The target is a bacterial sulfurtransferase of the TusA family.

Target sequence: MDETPKQLDCRGMRCPRPIIELAKAARKEAPGTVLEVLADDLAFESDVQAWCETTRATLLELKPLDGGGWRARIRLAG

Starting nanobody, numbered sequentially along the chain: QVQLQESGGGLVQAGGSLRLSCAASGSLASVRIVGWYRQAPGKQREFVAISAGGEADYAGSVKGRFTISRDNAKNTVYLQMNSLEPEDTAVYYCNVQWGRRAYWGQGTQVTVSA

In silico complex, binder last:
């Protein structure tokens, strides 16, 4: 167990606000930090993948949540 | 498929302004997230600006000086750069996030002389 994810809860936010909040949070963290993002916006599943490709972050997990929405675990690039 | 081409770079004196343009080959109407990144010689590409859903955010070093915008009728993303400093010298890249993928332009050189 080498990671303690920081959680960013974006449930209730509409497209594309979760990505703005993720981008803000990522800039405050050291490279290699793992963020856990919760979001229920319909576009989040595709938007988070594009964001990880853009920033060269690693999408470790993208999993549906019970009751709707997604949990993403992302290792930030250096 | 989205193809992007930046323009508007060049040489400018410190304190000057430039507006970069990024022309898209396809419609931007369905594109939610656009951005600008830059790469100085010998450094990794770094974040400059992101625009999503009518909101924008900026790297701390450019906040208050740079403005991202777009014109969907012209399929163009813009970066207005004011109060330029020598540290802003870099190749600037337009970015579009669409369909789970990232799209990039070829870059335009911005050089700010003291």
């Amino acid at each position: 167990m080498d990671e303690t994810p920081k959680q960013l809860d974006c449930r209730g936010m509409r497209c594309p606000r979760p990505i703005i909040e993720l981008a803000k949070a990522a800039r405050k963290e050291a490279p290699g930090t793992v963020l856990e993002v919760l979001a229920d916006d319909l576009a989040f599943e595709s938007d988070v993948q594009a964001w990880c490709e853009t920033t060269r972050a690693t999408l470790l997990e993208l999993k549906p949540l019970d009751g709707g929405g997604w949990r993403a675990r992302i290792r930030l690039a250096g | 498929q989205v193809q992007l081409q930046e323009s508007g770079g060049g040489l400018v004196q410190a304190g000057g302004s430039l507006r970069l343009s990024c022309a898209a080959s396809g419609s931007l109407a369905s594109v939610r997230i656009v951005g600008w990144y830059r790469q100085a010689p010998g450094k990794q590409r770094e974040f400059v600006a992101i625009s999503a859903g009518g909101e924008a955010d900026y790297a701390g070093s450019v906040k208050g000086r740079f403005t991202i915008s777009r014109d969907n009728a012209k399929n163009t993303v813009y970066l207005q750069m004011n109060s330029l400093e020598p540290e802003d010298t870099a190749v600037y890249y337009c970015n579009v996030q669409w369909g789970r993928r990232a799209y990039w332009g070829q870059g335009t050189q911005v050089t700010v002389s003291a």

All structures and binding effects described here are computational predictions, not measurements.

## Round 1: Ile33

With leucine in place of Ile33 in CDR1, the nanobody's predicted grip is looser than that of the starting design, which remains the template. Isoleucine rests against the target's Pro16, Ile19 and Asp47. Leucine loses Ile19, and packing by the binder's Ala52 and Gln97 also diminishes, suggesting that the position of the side-chain branch matters.

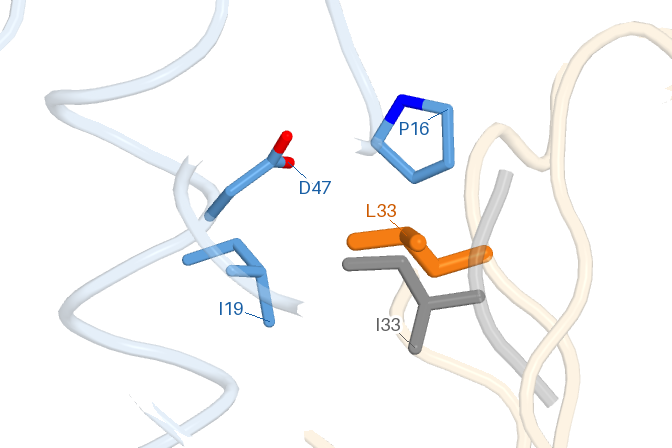
Leucine (orange) in place of Ile33 (gray), with target residues Pro16, Ile19 and Asp47 (blue). Here and below, any dashes link polar atoms that lie close in one sampled model; the text follows the consensus of the predictions, so the two can differ.

## Round 2: Gly53 and Asn95

Valine in place of Gly53 in CDR2 and serine in place of Asn95 in CDR3 bring a large loss of predicted affinity. Valine, like glycine, only grazes the target's Pro16, while the shorter serine gives up asparagine's hydrogen bond and packing with the target's Thr54. The binder's Gln97 also releases that threonine, and its Arg100 loses a salt bridge to the target's Glu45. A disturbed CDR3 network may contribute, although either change could be responsible.

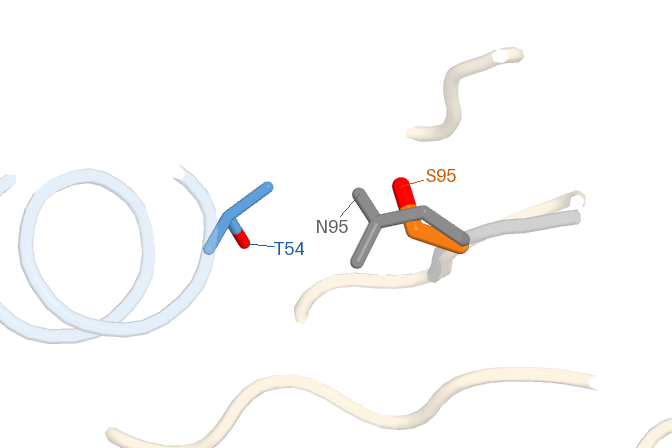
Serine in place of Asn95, with the target's Thr54.

## Round 3: Gln97

If leucine is put in place of Gln97 in CDR3, the variant is expected roughly to match the template, which is retained. Glutamine contacts the target's Ala50 and hydrogen-bonds to its Thr54, whereas leucine lies against its Ala50 and Trp51. The new hydrophobic contact plausibly offsets the lost polar one.

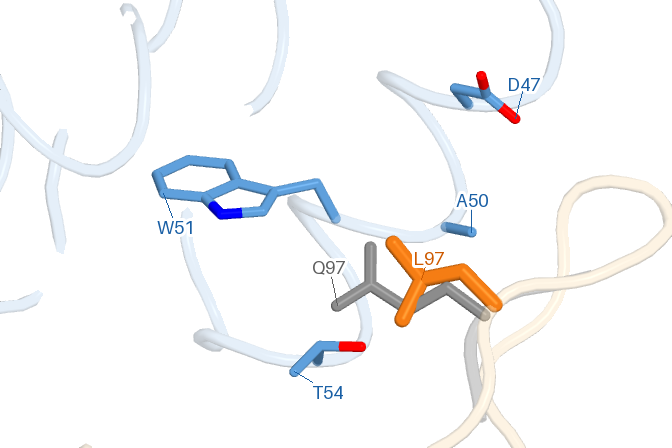
Leucine in place of Gln97, with the target's Asp47, Ala50, Trp51 and Thr54.

## Round 4: Arg32 and Glu55

Isoleucine in place of Arg32 in CDR1 and aspartate in place of Glu55 in CDR2 loosen the modelled grip. Arginine forms a salt bridge with the target's Asp47, hydrogen-bonds to its Ser46 and contacts its Cys15 and Ala43. Isoleucine offers only packing, against the target's Cys15 and Pro16. Aspartate keeps the salt bridge to the target's Arg17 but no longer packs against it. The loss of arginine's polar contacts seems the likelier cause.

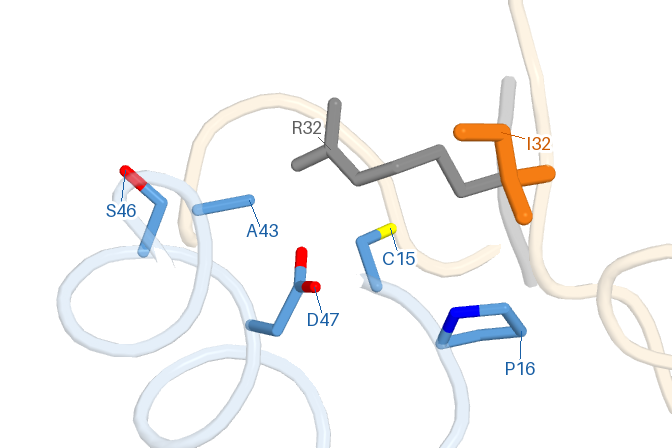
Isoleucine in place of Arg32, with the target's Cys15, Pro16, Ala43, Ser46 and Asp47.

## Round 5: Arg32 and Asp57

Alanine in place of Arg32 and serine in place of Asp57 in CDR2 sharply reduce predicted affinity. In the template, Asp57 lies against the target's Lys24 and pairs with its Arg27. The variant cannot be placed reliably, but neither of its small, neutral replacements could preserve a salt bridge.

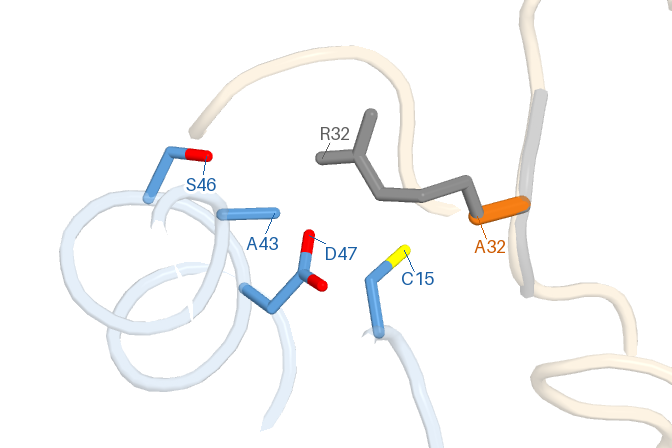
Alanine in place of Arg32, overlaid on the template's pose, with the target's Cys15, Ala43, Ser46 and Asp47.

## Round 6: Asp57

If threonine is put in place of Asp57, the template is predicted to be much the better binder. No dependable pose emerges, but this single change isolates the position. Threonine is neutral and branched, and probably a poor substitute for a carboxylate beside the target's positively charged Lys24 and Arg27.

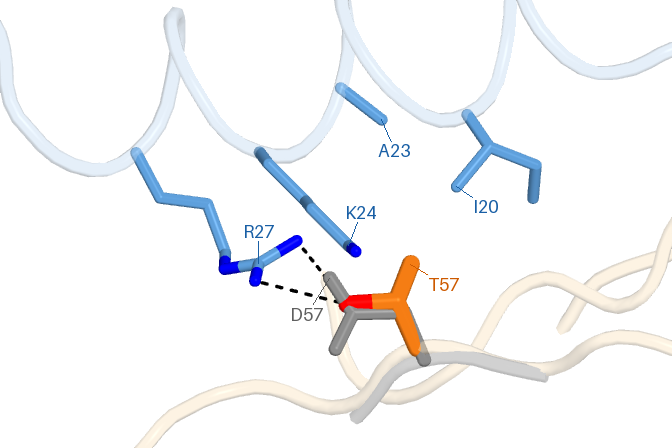
Threonine in place of Asp57, with the target's Ile20, Ala23, Lys24 and Arg27.

## Round 7: Arg32 and Tyr58

With tyrosine in place of Arg32 and aspartate in place of Tyr58 in CDR2, the computed grip is far looser. Tyrosine cannot reproduce arginine's charge pairing with the target's Asp47, while the original Tyr58 only brushes the target's Arg27. The variant's placement is uncertain, and the two effects cannot be separated.

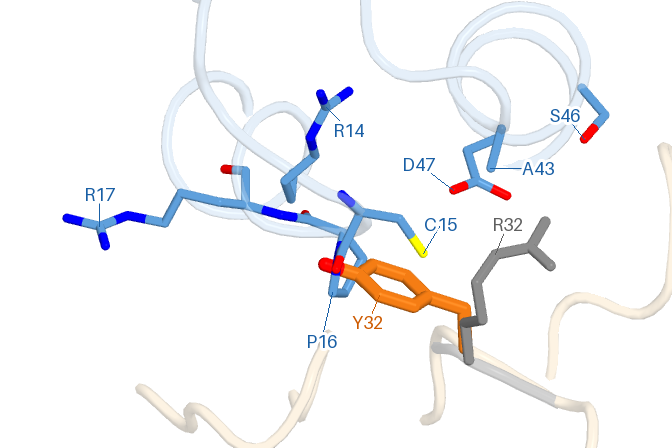
Tyrosine in place of Arg32, overlaid on the template's pose, with target residues including Cys15, Ser46 and Asp47.

## Round 8: Gly53 and Asn95

Isoleucine in place of Gly53 and aspartate in place of Asn95 cause a steep fall in predicted affinity. The new contacts cannot be assigned. Added bulk near the target's Pro16 may be unfavourable, as may a charge where a neutral amide bonds to its Thr54.

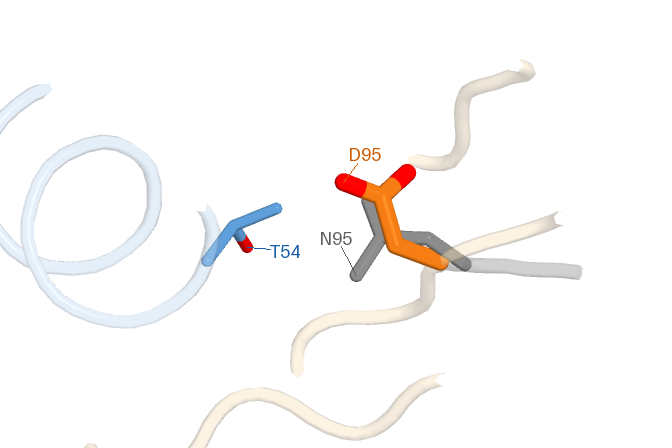
Aspartate in place of Asn95, with the target's Thr54.

## Round 9: Arg101

If phenylalanine is put in place of Arg101 in CDR3, the template is expected to remain the better binder. The salt bridge to the target's Glu53 disappears, and the ring only skims that residue and nearby Ala50. The binder's Arg100 gains a backbone hydrogen bond to that alanine, but its Arg32 loses the target's Ala43 and Ser46. Charge appears more useful here than aromatic bulk.

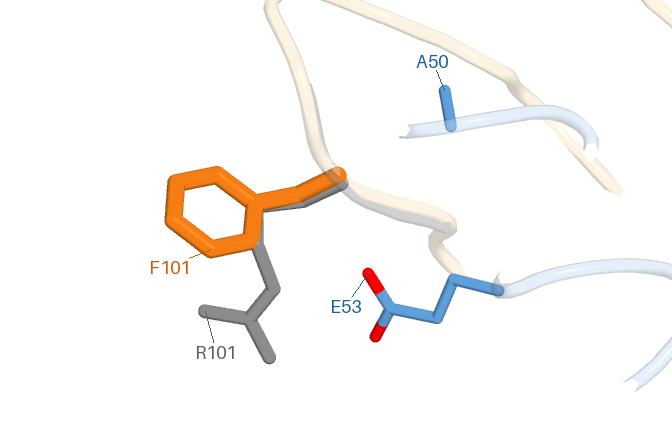
Phenylalanine in place of Arg101, with the target's Ala50 and Glu53.

## Round 10: Val34

Isoleucine in place of Val34 in CDR1 tightens the predicted grip, and this variant becomes the template. Neither residue touches the target consistently, and the binder's Arg32 loses its hydrogen bond to the target's Ser46, so the contacts do not explain the gain. The extra methylene might improve packing within the nanobody.

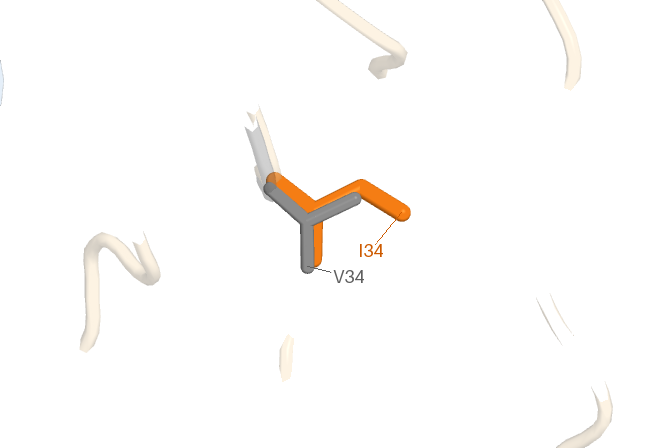
Isoleucine in place of Val34, with no target residue near enough to show.

## Round 11: Ile50 and Arg101

Valine in place of Ile50 in CDR2 and leucine in place of Arg101 give a large loss of computed affinity. The variant has no reliable pose. Valine may be too short to preserve isoleucine's packing against the target's Ile20, and leucine cannot form a salt bridge with the target's Glu53.

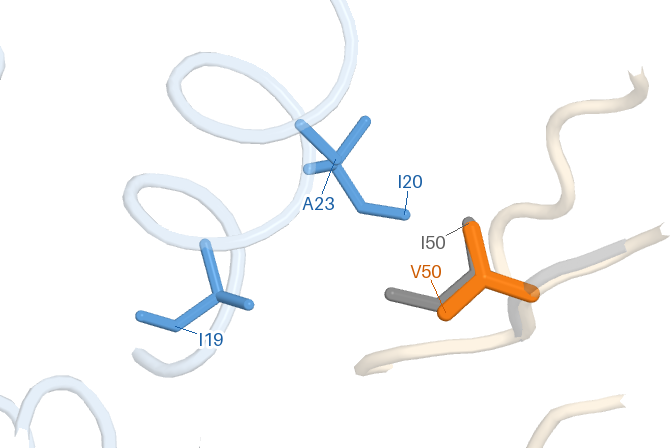
Valine in place of Ile50, overlaid on the template's pose, with the target's Ile19, Ile20 and Ala23.

## Round 12: Arg32 and Asp57

If glutamine is put in place of Arg32 and asparagine in place of Asp57, the template is predicted to bind far better than the variant. Both amides can hydrogen-bond, but they lack the charges that pair with the target's Asp47 and Arg27. Although the pose is unresolved, polarity alone seems insufficient at one or both sites.

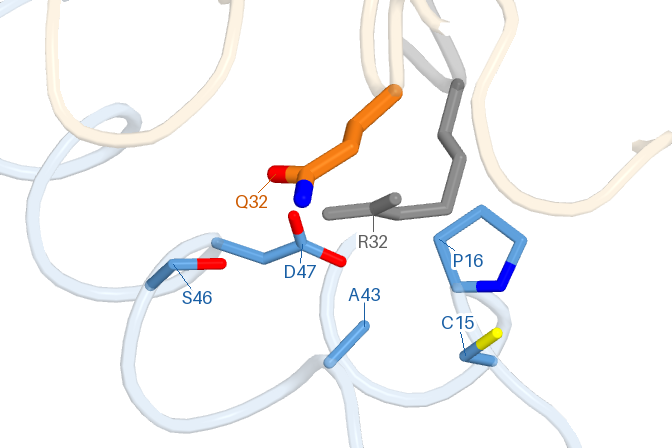
Glutamine in place of Arg32, overlaid on the template's pose, with target residues including Pro16, Ala43 and Asp47.

## Round 13: Glu55 and Gly99

With aspartate in place of both Glu55 and Gly99, the modelled grip is tighter, and both changes enter the template. Asp55 keeps the salt bridge to the target's Arg17 without glutamate's packing. In CDR3, where glycine has no stable contact, Asp99 lightly touches the target's Ser46, and the binder's Arg100 gains a backbone hydrogen bond to that serine. Replacing glycine may steady the loop, but neither change is tested alone.

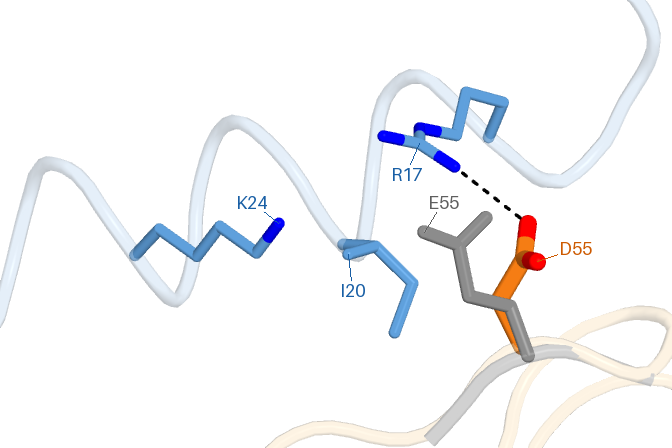
Aspartate in place of Glu55, with the target's Arg17, Ile20 and Lys24.

## Round 14: Gln97 and Arg100

Tyrosine in place of Gln97 and methionine in place of Arg100 greatly lower predicted affinity. In the template, glutamine meets the target's Ala50, Trp51 and Thr54, while arginine engages its Glu45, Ser46 and Gln49. Without a trustworthy pose, crowding by the ring and loss of the salt bridge to Glu45 are both possible explanations.

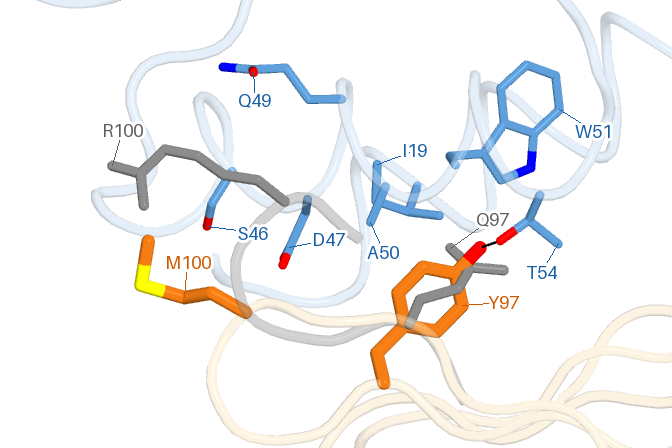
Tyrosine in place of Gln97 and methionine in place of Arg100, with target residues including Ser46, Gln49, Trp51 and Thr54.

## Round 15: Ile50 and Asp99

If alanine is put in place of Ile50 and glutamate in place of Asp99, the template is expected to be the stronger binder by far. Alanine probably cannot reach the target's Ile20, and the longer acid may fit poorly near its Ser46. The variant's position is too uncertain to confirm either idea.

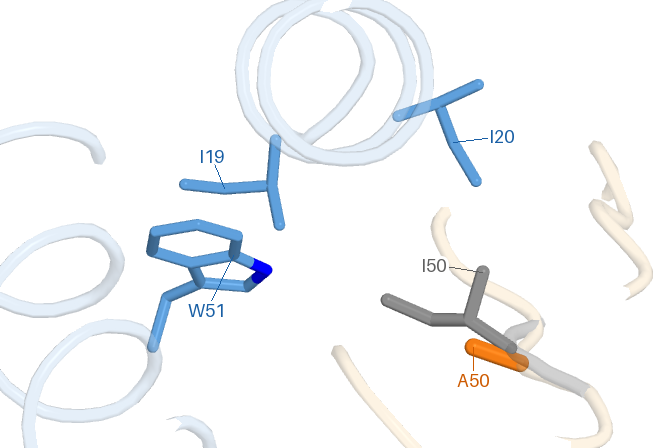
Alanine in place of Ile50, overlaid on the template's pose, with the target's Ile19, Ile20 and Trp51.

## Round 16: Gly53

Valine in place of Gly53, now on its own, loosens the predicted grip. Both residues merely graze the target's Pro16, so the contacts offer no explanation. CDR2 may need a backbone conformation that glycine adopts more easily.

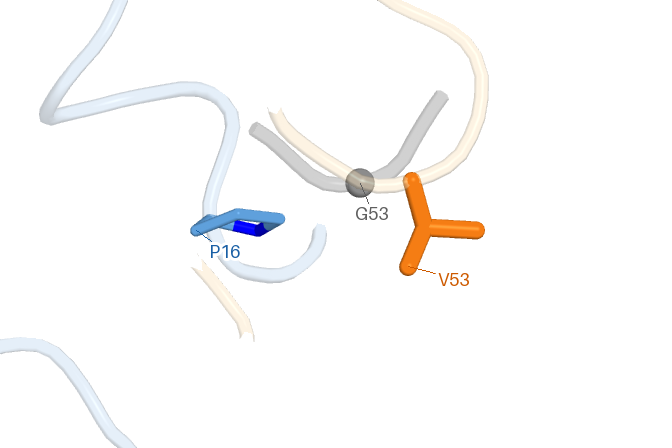
Valine in place of Gly53, with the target's Pro16.

## Round 17: Tyr58

Phenylalanine in place of Tyr58 leaves predicted affinity about level, and the template is kept. Either ring makes only glancing contact with the target's Arg27, suggesting that the hydroxyl contributes little.

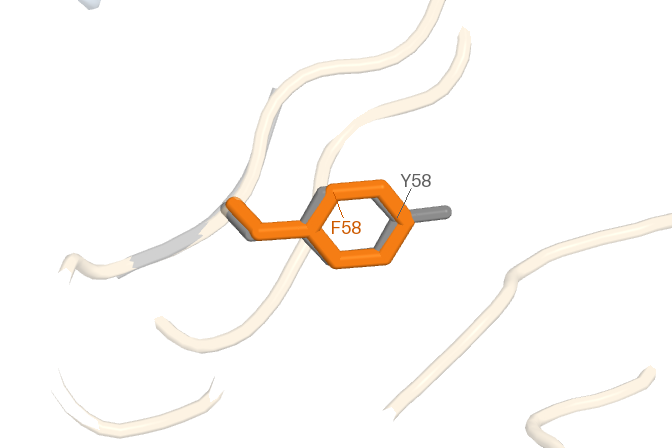
Phenylalanine in place of Tyr58, with no target residue near enough to show.

## The resulting design

The best design carries isoleucine in place of Val34 and aspartate in place of both Glu55 and Gly99. It is predicted to bind far better than the starting nanobody, and its interface is modelled with moderate confidence.

Final sequence: QVQLQESGGGLVQAGGSLRLSCAASGSLASVRIIGWYRQAPGKQREFVAISAGGDADYAGSVKGRFTISRDNAKNTVYLQMNSLEPEDTAVYYCNVQWDRRAYWGQGTQVTVSA

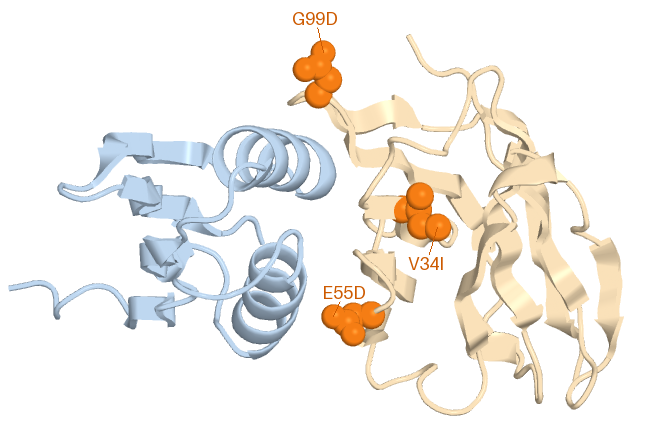
The final complex, with the target pale blue, the binder pale orange and the changed side chains as orange spheres.

The predictions favour a binder that complements two oppositely charged regions. Its Asp55 and Asp57 face the target's basic Arg17 and Arg27, while its Arg32, Arg100 and Arg101 pair with the target's acidic Asp47, Glu45 and Glu53, respectively. The binder's nonpolar Ile33, Ile50 and Ala52 cover the target's Pro16, Ile19 and Ile20. The target's Thr54 takes hydrogen bonds from the binder's Asn95 and Gln97 and packing from its Tyr37, Ala102 and Trp104.

Within the binder, the predictions favour keeping Ile34 and the Asp55 and Asp99 pair, and they tolerate leucine at 97 and phenylalanine at 58. Single changes argue against removing the charge at 57 or 101, moving the branch at 33, or adding bulk at 53. Paired changes argue, less directly, against neutralising 32 or 100, shortening 50, replacing the amide at 95, or introducing an acid at 58 or a large ring at 97.